Stepwise replacements in a minibinder against a Marinilabiliaceae pyrophosphokinase

The target was 2-amino-4-hydroxy-6-hydroxymethyldihydropteridine pyrophosphokinase from Marinilabiliaceae.

Target sequence: MLNRIIISIGSNIDAHTHIDAAINLLAKHMQVEKMAPRLVTAPIGGIPQPDFVNTAVSGTTYESFNELNKNLKQIENQMGRDRSRPKFGPREIDLDILEWNDKIVDDDFTERDFLQKIYIHLKNK

Starting binder sequence: QQRMKEVSEEQVERNLKKLRASKEYKEMNPLIRRFFEKMARLLESDEELEVLLSQPETIRDFLEEKAKRQ

Modelled complex:
């Protein structure tokens, strides 16, 4: 079945290059219809690291929720993500399903201002 | 752990005034109102506020489902 989705995309290692590559890989799993602007945010906490760049794409997929999540993790791994590193450290790429068929499914939505701003942008005509 | 640059106090006050005057906000319970106020502080234009106000059911449903899991 055709599903409507929003995928959040974040990076703070060569961020624009990794985001470009991730979007190209996402196109194998979804039809990209719209892209949010890229937001630069400062890291919070004690670890010195580069600024994050966050964006999202909206569109459609024929994949199930579980198939899409599996493929998102596979893209993250292909792009060099080392899951043995601390969870709050630098990342080549983060991919998450933000919205699935008009339902917000990422619990971090309440805690992350950039997700809220990106969501508003993608819902604008 | 990331945060965005803050919107000016003048823009925030404008956003909150319009939000609180809207019929969507007047129909919200206090938990939903607080979250919509949080989001309104991020908005840079009247157009973004109109988009936020078009989503009262989607955001309400998310907040209610999240609260059930906690």

All structures and effects on binding described here were computed with a predictive model, and none was measured.

The first step replaced the binder's Leu42 with Ser and Leu63 with Gln, and was predicted to diminish binding sharply relative to the starting design, the initial baseline. Leu42, in the third helix, had rested against target Asp113 and Gln116, whereas Ser kept only the backbone hydrogen bond to target Lys117. Gln63 added a hydrogen bond to target Thr110, which Leu had only grazed. Lost hydrophobic packing was a plausible cause, although the two replacements were not separated.

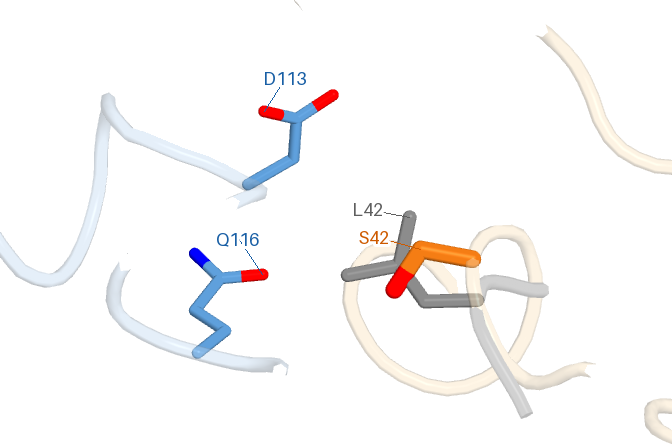
Leu42 to Ser beside target Asp113 and Gln116, with the old side chain in gray, the new one in orange and target residues in blue. Here and below, any dashes link polar atoms that lie close in one sampled model; the text goes by what most predictions agree on, which may be fewer bonds.

Changing Phe35 to Tyr in the same binder helix made the design less likely to bind, by the model. Phe had lain against target Phe109, Thr110 and Gln116, but Tyr retained only Thr110. The added hydroxyl found no hydrogen-bond partner on the target, suggesting that this partly nonpolar surface suited an unsubstituted ring.

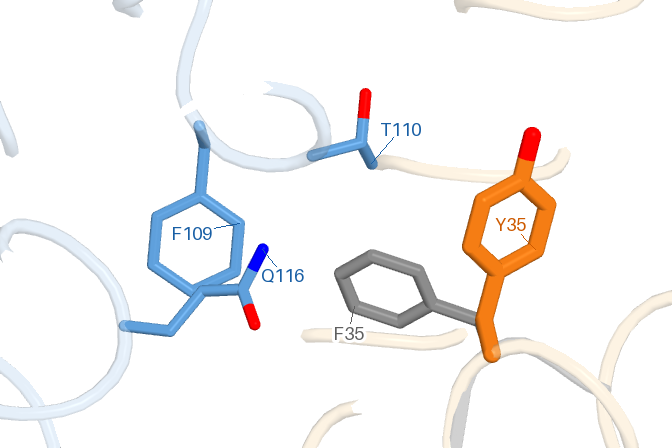
Phe35 to Tyr, with target Phe109, Thr110 and Gln116.

The third step combined Gln2 to Tyr with Leu42 to Phe, and predicted binding fell. In the binder's N-terminal loop, Gln2 had hydrogen-bonded to target Thr41 and touched Phe52 and Phe114. Tyr2 lay instead against target Pro37 and Leu39, with backbone hydrogen bonds to Arg38 and Val40. Phe42 kept the packing of Leu and extended it to target Lys117, while binder Met39 lost target Phe109. The decline could not be assigned to either replacement alone.

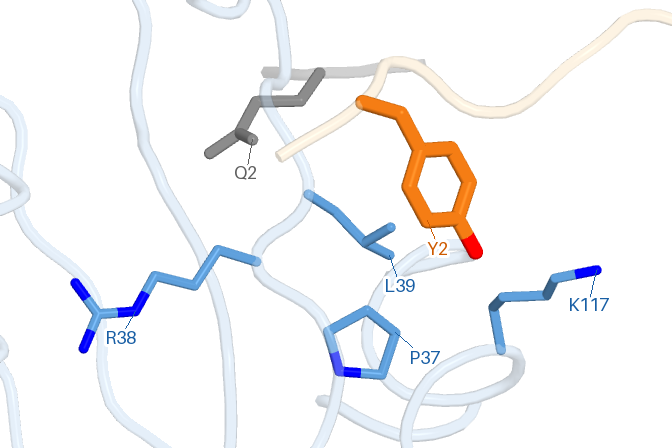
Gln2 to Tyr near target Pro37, Arg38 and Leu39, with the old binder overlaid on the new pose.

With Phe35 changed to Trp and Lys38 to Arg, the binder was much less likely to bind, by the model. Trp35 still reached target Phe109 and Gln116 but no longer Thr110. Arg38 of the binder preserved the hydrogen bond to the Thr110 backbone but, despite its positive charge, lost the salt bridge that Lys had made with target Asp113. Binder Met39 and Leu43 also lost hydrophobic contacts, so the larger side chains may together have disturbed the seating of the helix.

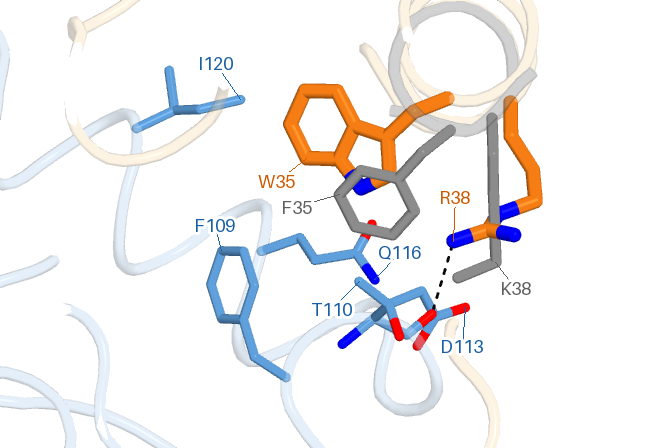
Phe35 to Trp and Lys38 to Arg, with target Phe109, Thr110, Asp113, Gln116 and Ile120.

The single replacement of Leu42 with Tyr was predicted to diminish binding greatly. Tyr gained a hydrogen bond to target Asp113 but gave up the packing against Gln116. Nearby, binder Met39 lost target Phe109, and binder Leu43 lost target Ile120. The long, polar-tipped ring apparently fitted poorly, and its hydrogen bond did not make up for the surrounding losses.

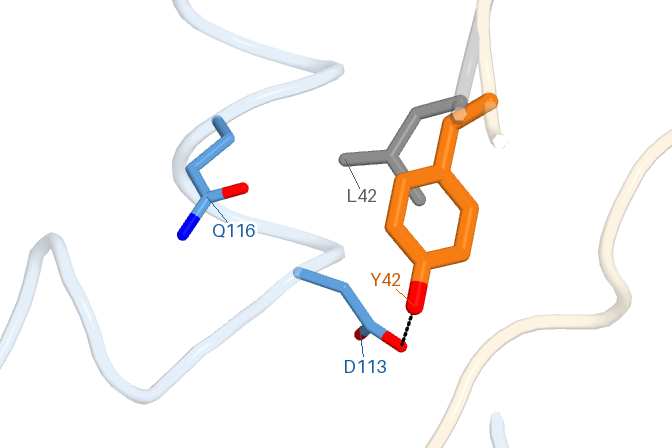
Leu42 to Tyr, with target Asp113 and Gln116.

In the sixth step, Gln1 to Leu together with Leu52 to Ala lowered the modelled likelihood of binding. Leu1 reproduced the packing and backbone hydrogen bond of Gln with target Ile44, and Ala52, in the fourth helix, still touched target Ile120. These contacts did not explain the result. Elsewhere, binder Met39 and Leu43 again lost target Phe109 and Ile120, respectively, perhaps because the smaller Ala gave the neighboring residues less support.

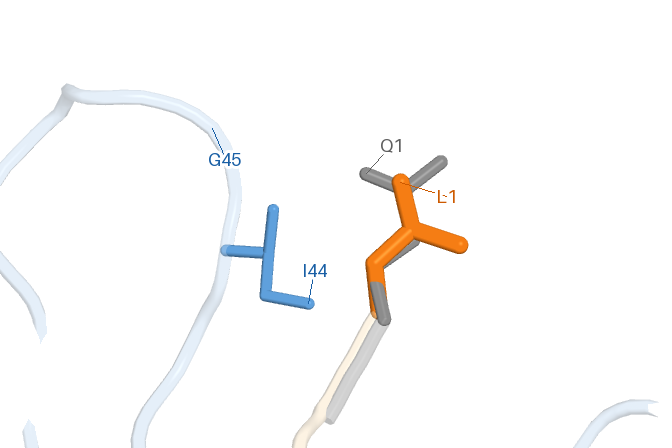
Gln1 to Leu, with target Ile44 and Gly45.

Pairing Arg3 to Ala with Leu42 to Tyr left the design far less likely to bind, by the model. Ala3 remained against target Ile44 and added a backbone hydrogen bond to target Ala42. Tyr42 again lacked the Gln116 contact and this time made no hydrogen bond to target Asp113. Because Tyr42 had caused a large decline by itself, it was probably sufficient to account for this one.

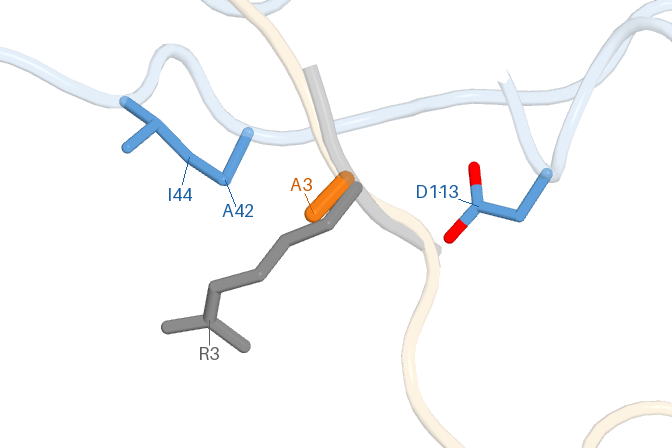
Arg3 to Ala, with target Ala42, Ile44 and Asp113.

Replacing Val51 with Thr in the binder's fourth helix left predicted binding essentially unchanged. Thr, which has nearly the shape of Val, kept the packing against target Ile120, Lys123 and Asn124 and added a hydrogen bond to Asn124. This partly polar site seemed to accept either small branched residue. The starting design remained the baseline.

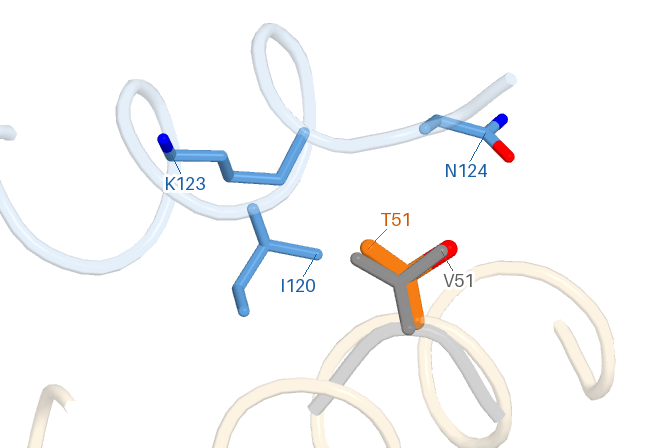
Val51 to Thr, with target Ile120, Lys123 and Asn124.

The ninth step, Met4 to Tyr with Thr58 to Asp, had no clear effect on the modelled likelihood of binding and was not retained. Met4 had contacted target Leu39, Asp113, Phe114 and Lys117, of which Tyr kept only Lys117. In the fifth helix, Asp58 traded packing on target Ile104 for a hydrogen bond to Tyr119, while approaching the like charge of target Glu99. The N-terminal loop also rearranged, giving binder Arg3 a salt bridge with target Asp51. Gains and losses may have cancelled.

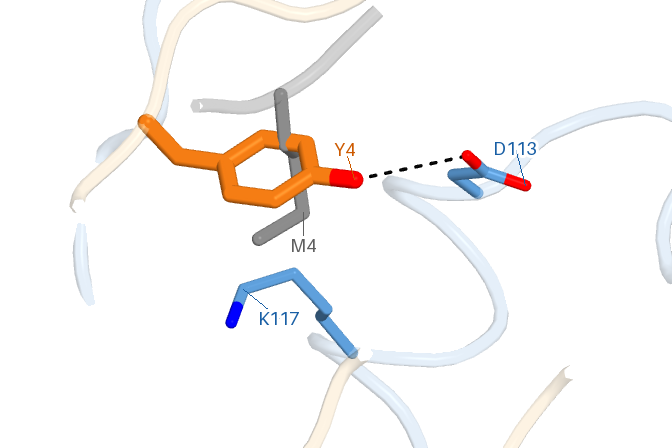
Met4 to Tyr near target Asp113 and Lys117, with the old binder overlaid on the new pose.

A large drop in predicted binding followed the replacement of Leu43 with Tyr. From the loop after the third helix, Leu had packed against target Ile120, whereas Tyr lay against target Lys117. Binder Phe35 and Met39 also lost target Thr110 and Phe109, respectively. The aliphatic contact with Ile120 probably helped position the adjoining helix in a way the bulkier ring could not.

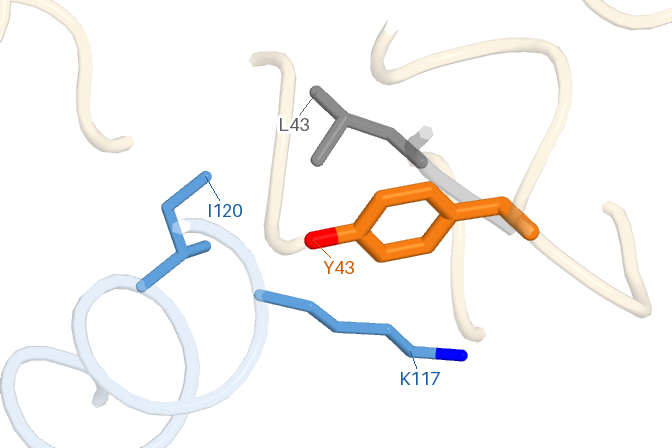
Leu43 to Tyr, with target Lys117 and Ile120.

Gln1 to Ser, in the eleventh step, was predicted to boost binding. Gln had been held against target Ile44, but Ser hydrogen-bonded to target His16 and touched Arg38. Binder Gln2 exchanged its earlier contacts for backbone hydrogen bonds to target Arg38 and Val40, and binder Arg3 formed a salt bridge with target Asp51. The small polar residue may have favored this placement of the loop along the target strand. A similar placement in the third step had brought no net gain, but there it came with other replacements. The Ser1 design became the baseline.

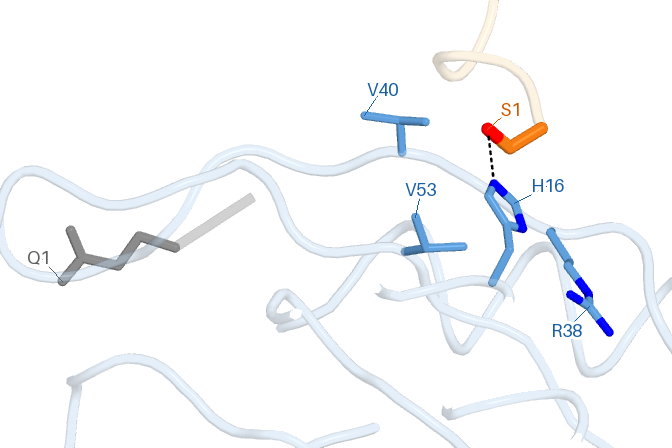
Gln1 to Ser near target His16, Arg38, Val40 and Val53, with the old binder overlaid on the new pose.

On this baseline, Val51 to Lys combined with Phe62 to Val made the design much less likely to bind, by the model. Lys51 kept target Ile120 and Asn124 but lost Lys123. Phe62, in the fifth helix, had spanned target Ile104, Asp106, Asp107, Phe109 and Thr110, while Val reached only Ile104. The pose shifted, and binder Ser1 left target His16 and Arg38. Removing the ring was a plausible cause, but a contribution from Lys51 could not be excluded.

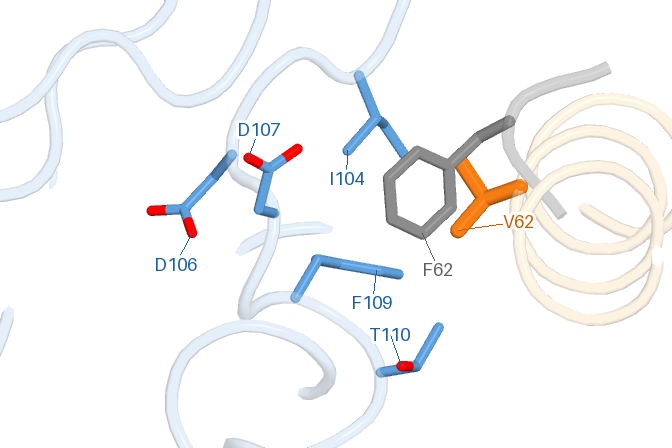
Phe62 to Val, with target Ile104, Asp106, Asp107, Phe109 and Thr110.

The model judged the binder about as likely to bind when Glu44 was replaced with Pro. In the loop before the fourth helix, Glu had formed a salt bridge with target Lys117, which Pro scarcely contacted. The bridge from binder Glu48 to the same lysine also disappeared. These charge pairs thus appeared dispensable, as those exposed to water often are. The baseline did not change.

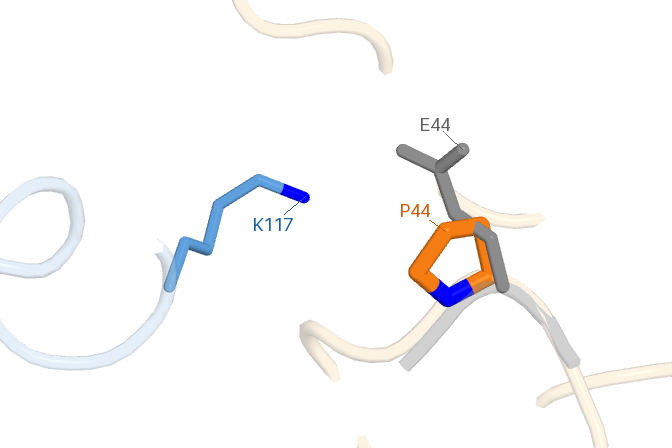
Glu44 to Pro, with target Lys117.

Phe62 to Tyr was predicted neither to boost nor to diminish binding appreciably. Tyr preserved packing against target Ile104, Asp106, Phe109 and Thr110, and added hydrogen bonds to the backbone of Asp106 and Asp107. Unlike at binder position 35, the hydroxyl had partners here, which may explain why it was tolerated. It was not carried forward.

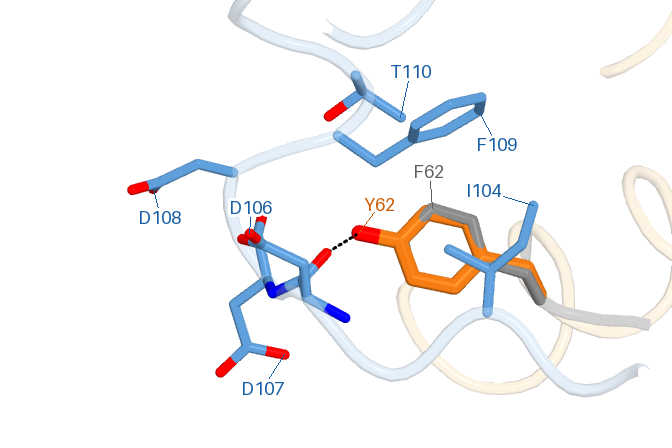
Phe62 to Tyr, with target Ile104, Asp106, Asp107, Asp108, Phe109 and Thr110.

The fifteenth step replaced Thr58 with Ile and Phe62 with His, and the design became more likely to bind, by the model. Ile58 extended the packing of Thr from target Ile104 to Asp102. His62 covered less surface than Phe, retaining target Ile104 and Asp107, but hydrogen-bonded to the Ile104 backbone. Binder Ile59 now packed against target Phe109 and Tyr119, and binder Lys66 bonded to the Asp107 backbone. The fifth helix seemed to fit better as a whole, though neither replacement could be credited separately. Both joined Ser1 in the baseline.

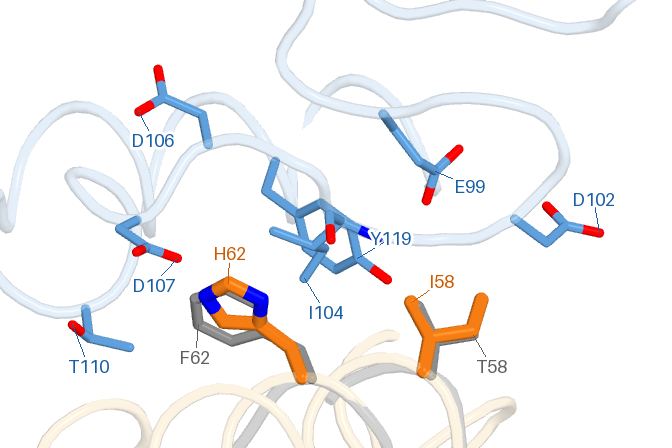
Thr58 to Ile and Phe62 to His, with target residues including Asp102, Ile104, Asp107 and Tyr119.

Changing Arg3 to Tyr made little difference to predicted binding, and Arg was kept. Tyr maintained the packing against target Val40 and substituted a hydrogen bond for the salt bridge with target Asp51. A neutral hydrogen-bond donor appeared to serve about as well as a positive charge.

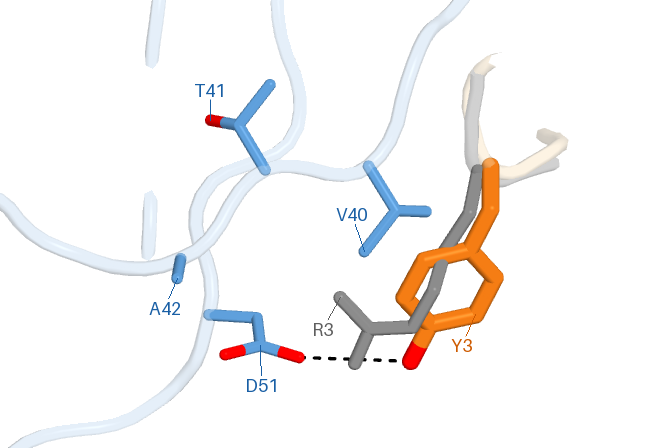
Arg3 to Tyr, with target Val40, Thr41, Ala42 and Asp51.

The best design therefore carried Gln1 to Ser, Thr58 to Ile and Phe62 to His. By the model, it was far more likely to bind than the starting design, and its interface was predicted with confidence.

Final binder sequence: SQRMKEVSEEQVERNLKKLRASKEYKEMNPLIRRFFEKMARLLESDEELEVLLSQPEIIRDHLEEKAKRQ

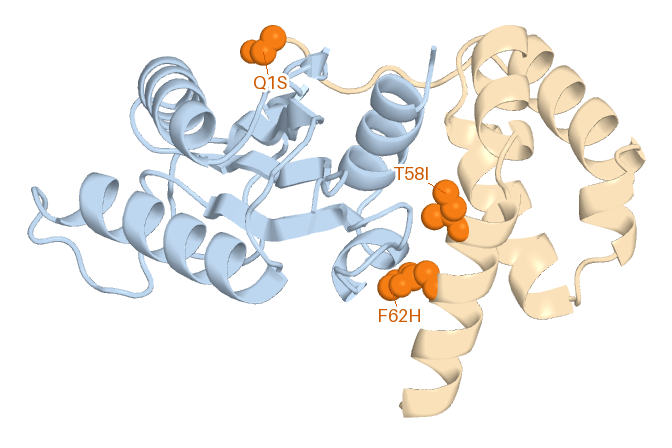
The final complex, with the target in pale blue, the binder in pale orange and the side chains that differ from the start as orange spheres.

Overall, the predictions favored a binder that covered target Phe109, Gln116 and Ile120 with closely fitting nonpolar side chains, supplied by Phe35, Met39, Leu42, Leu43 and Leu52, with Lys38 paired to target Asp113. Near target Ile104, they favored Ile58 together with His62, and position 62 accepted each ring tried. At the binder's N terminus, they favored a small polar residue reaching target His16, with the following backbone bonded to target Arg38 and Val40. Binder positions 3, 44 and 51 tolerated Tyr, Pro and Thr, respectively. The predictions argued against Tyr at binder positions 35, 42 and 43 and, less certainly because these changes came in pairs, against enlarging positions 35 and 38 or shrinking 42, 52 or 62 to Ser, Ala or Val, respectively. An added hydrogen bond was generally not predicted to repay the loss of central hydrophobic packing.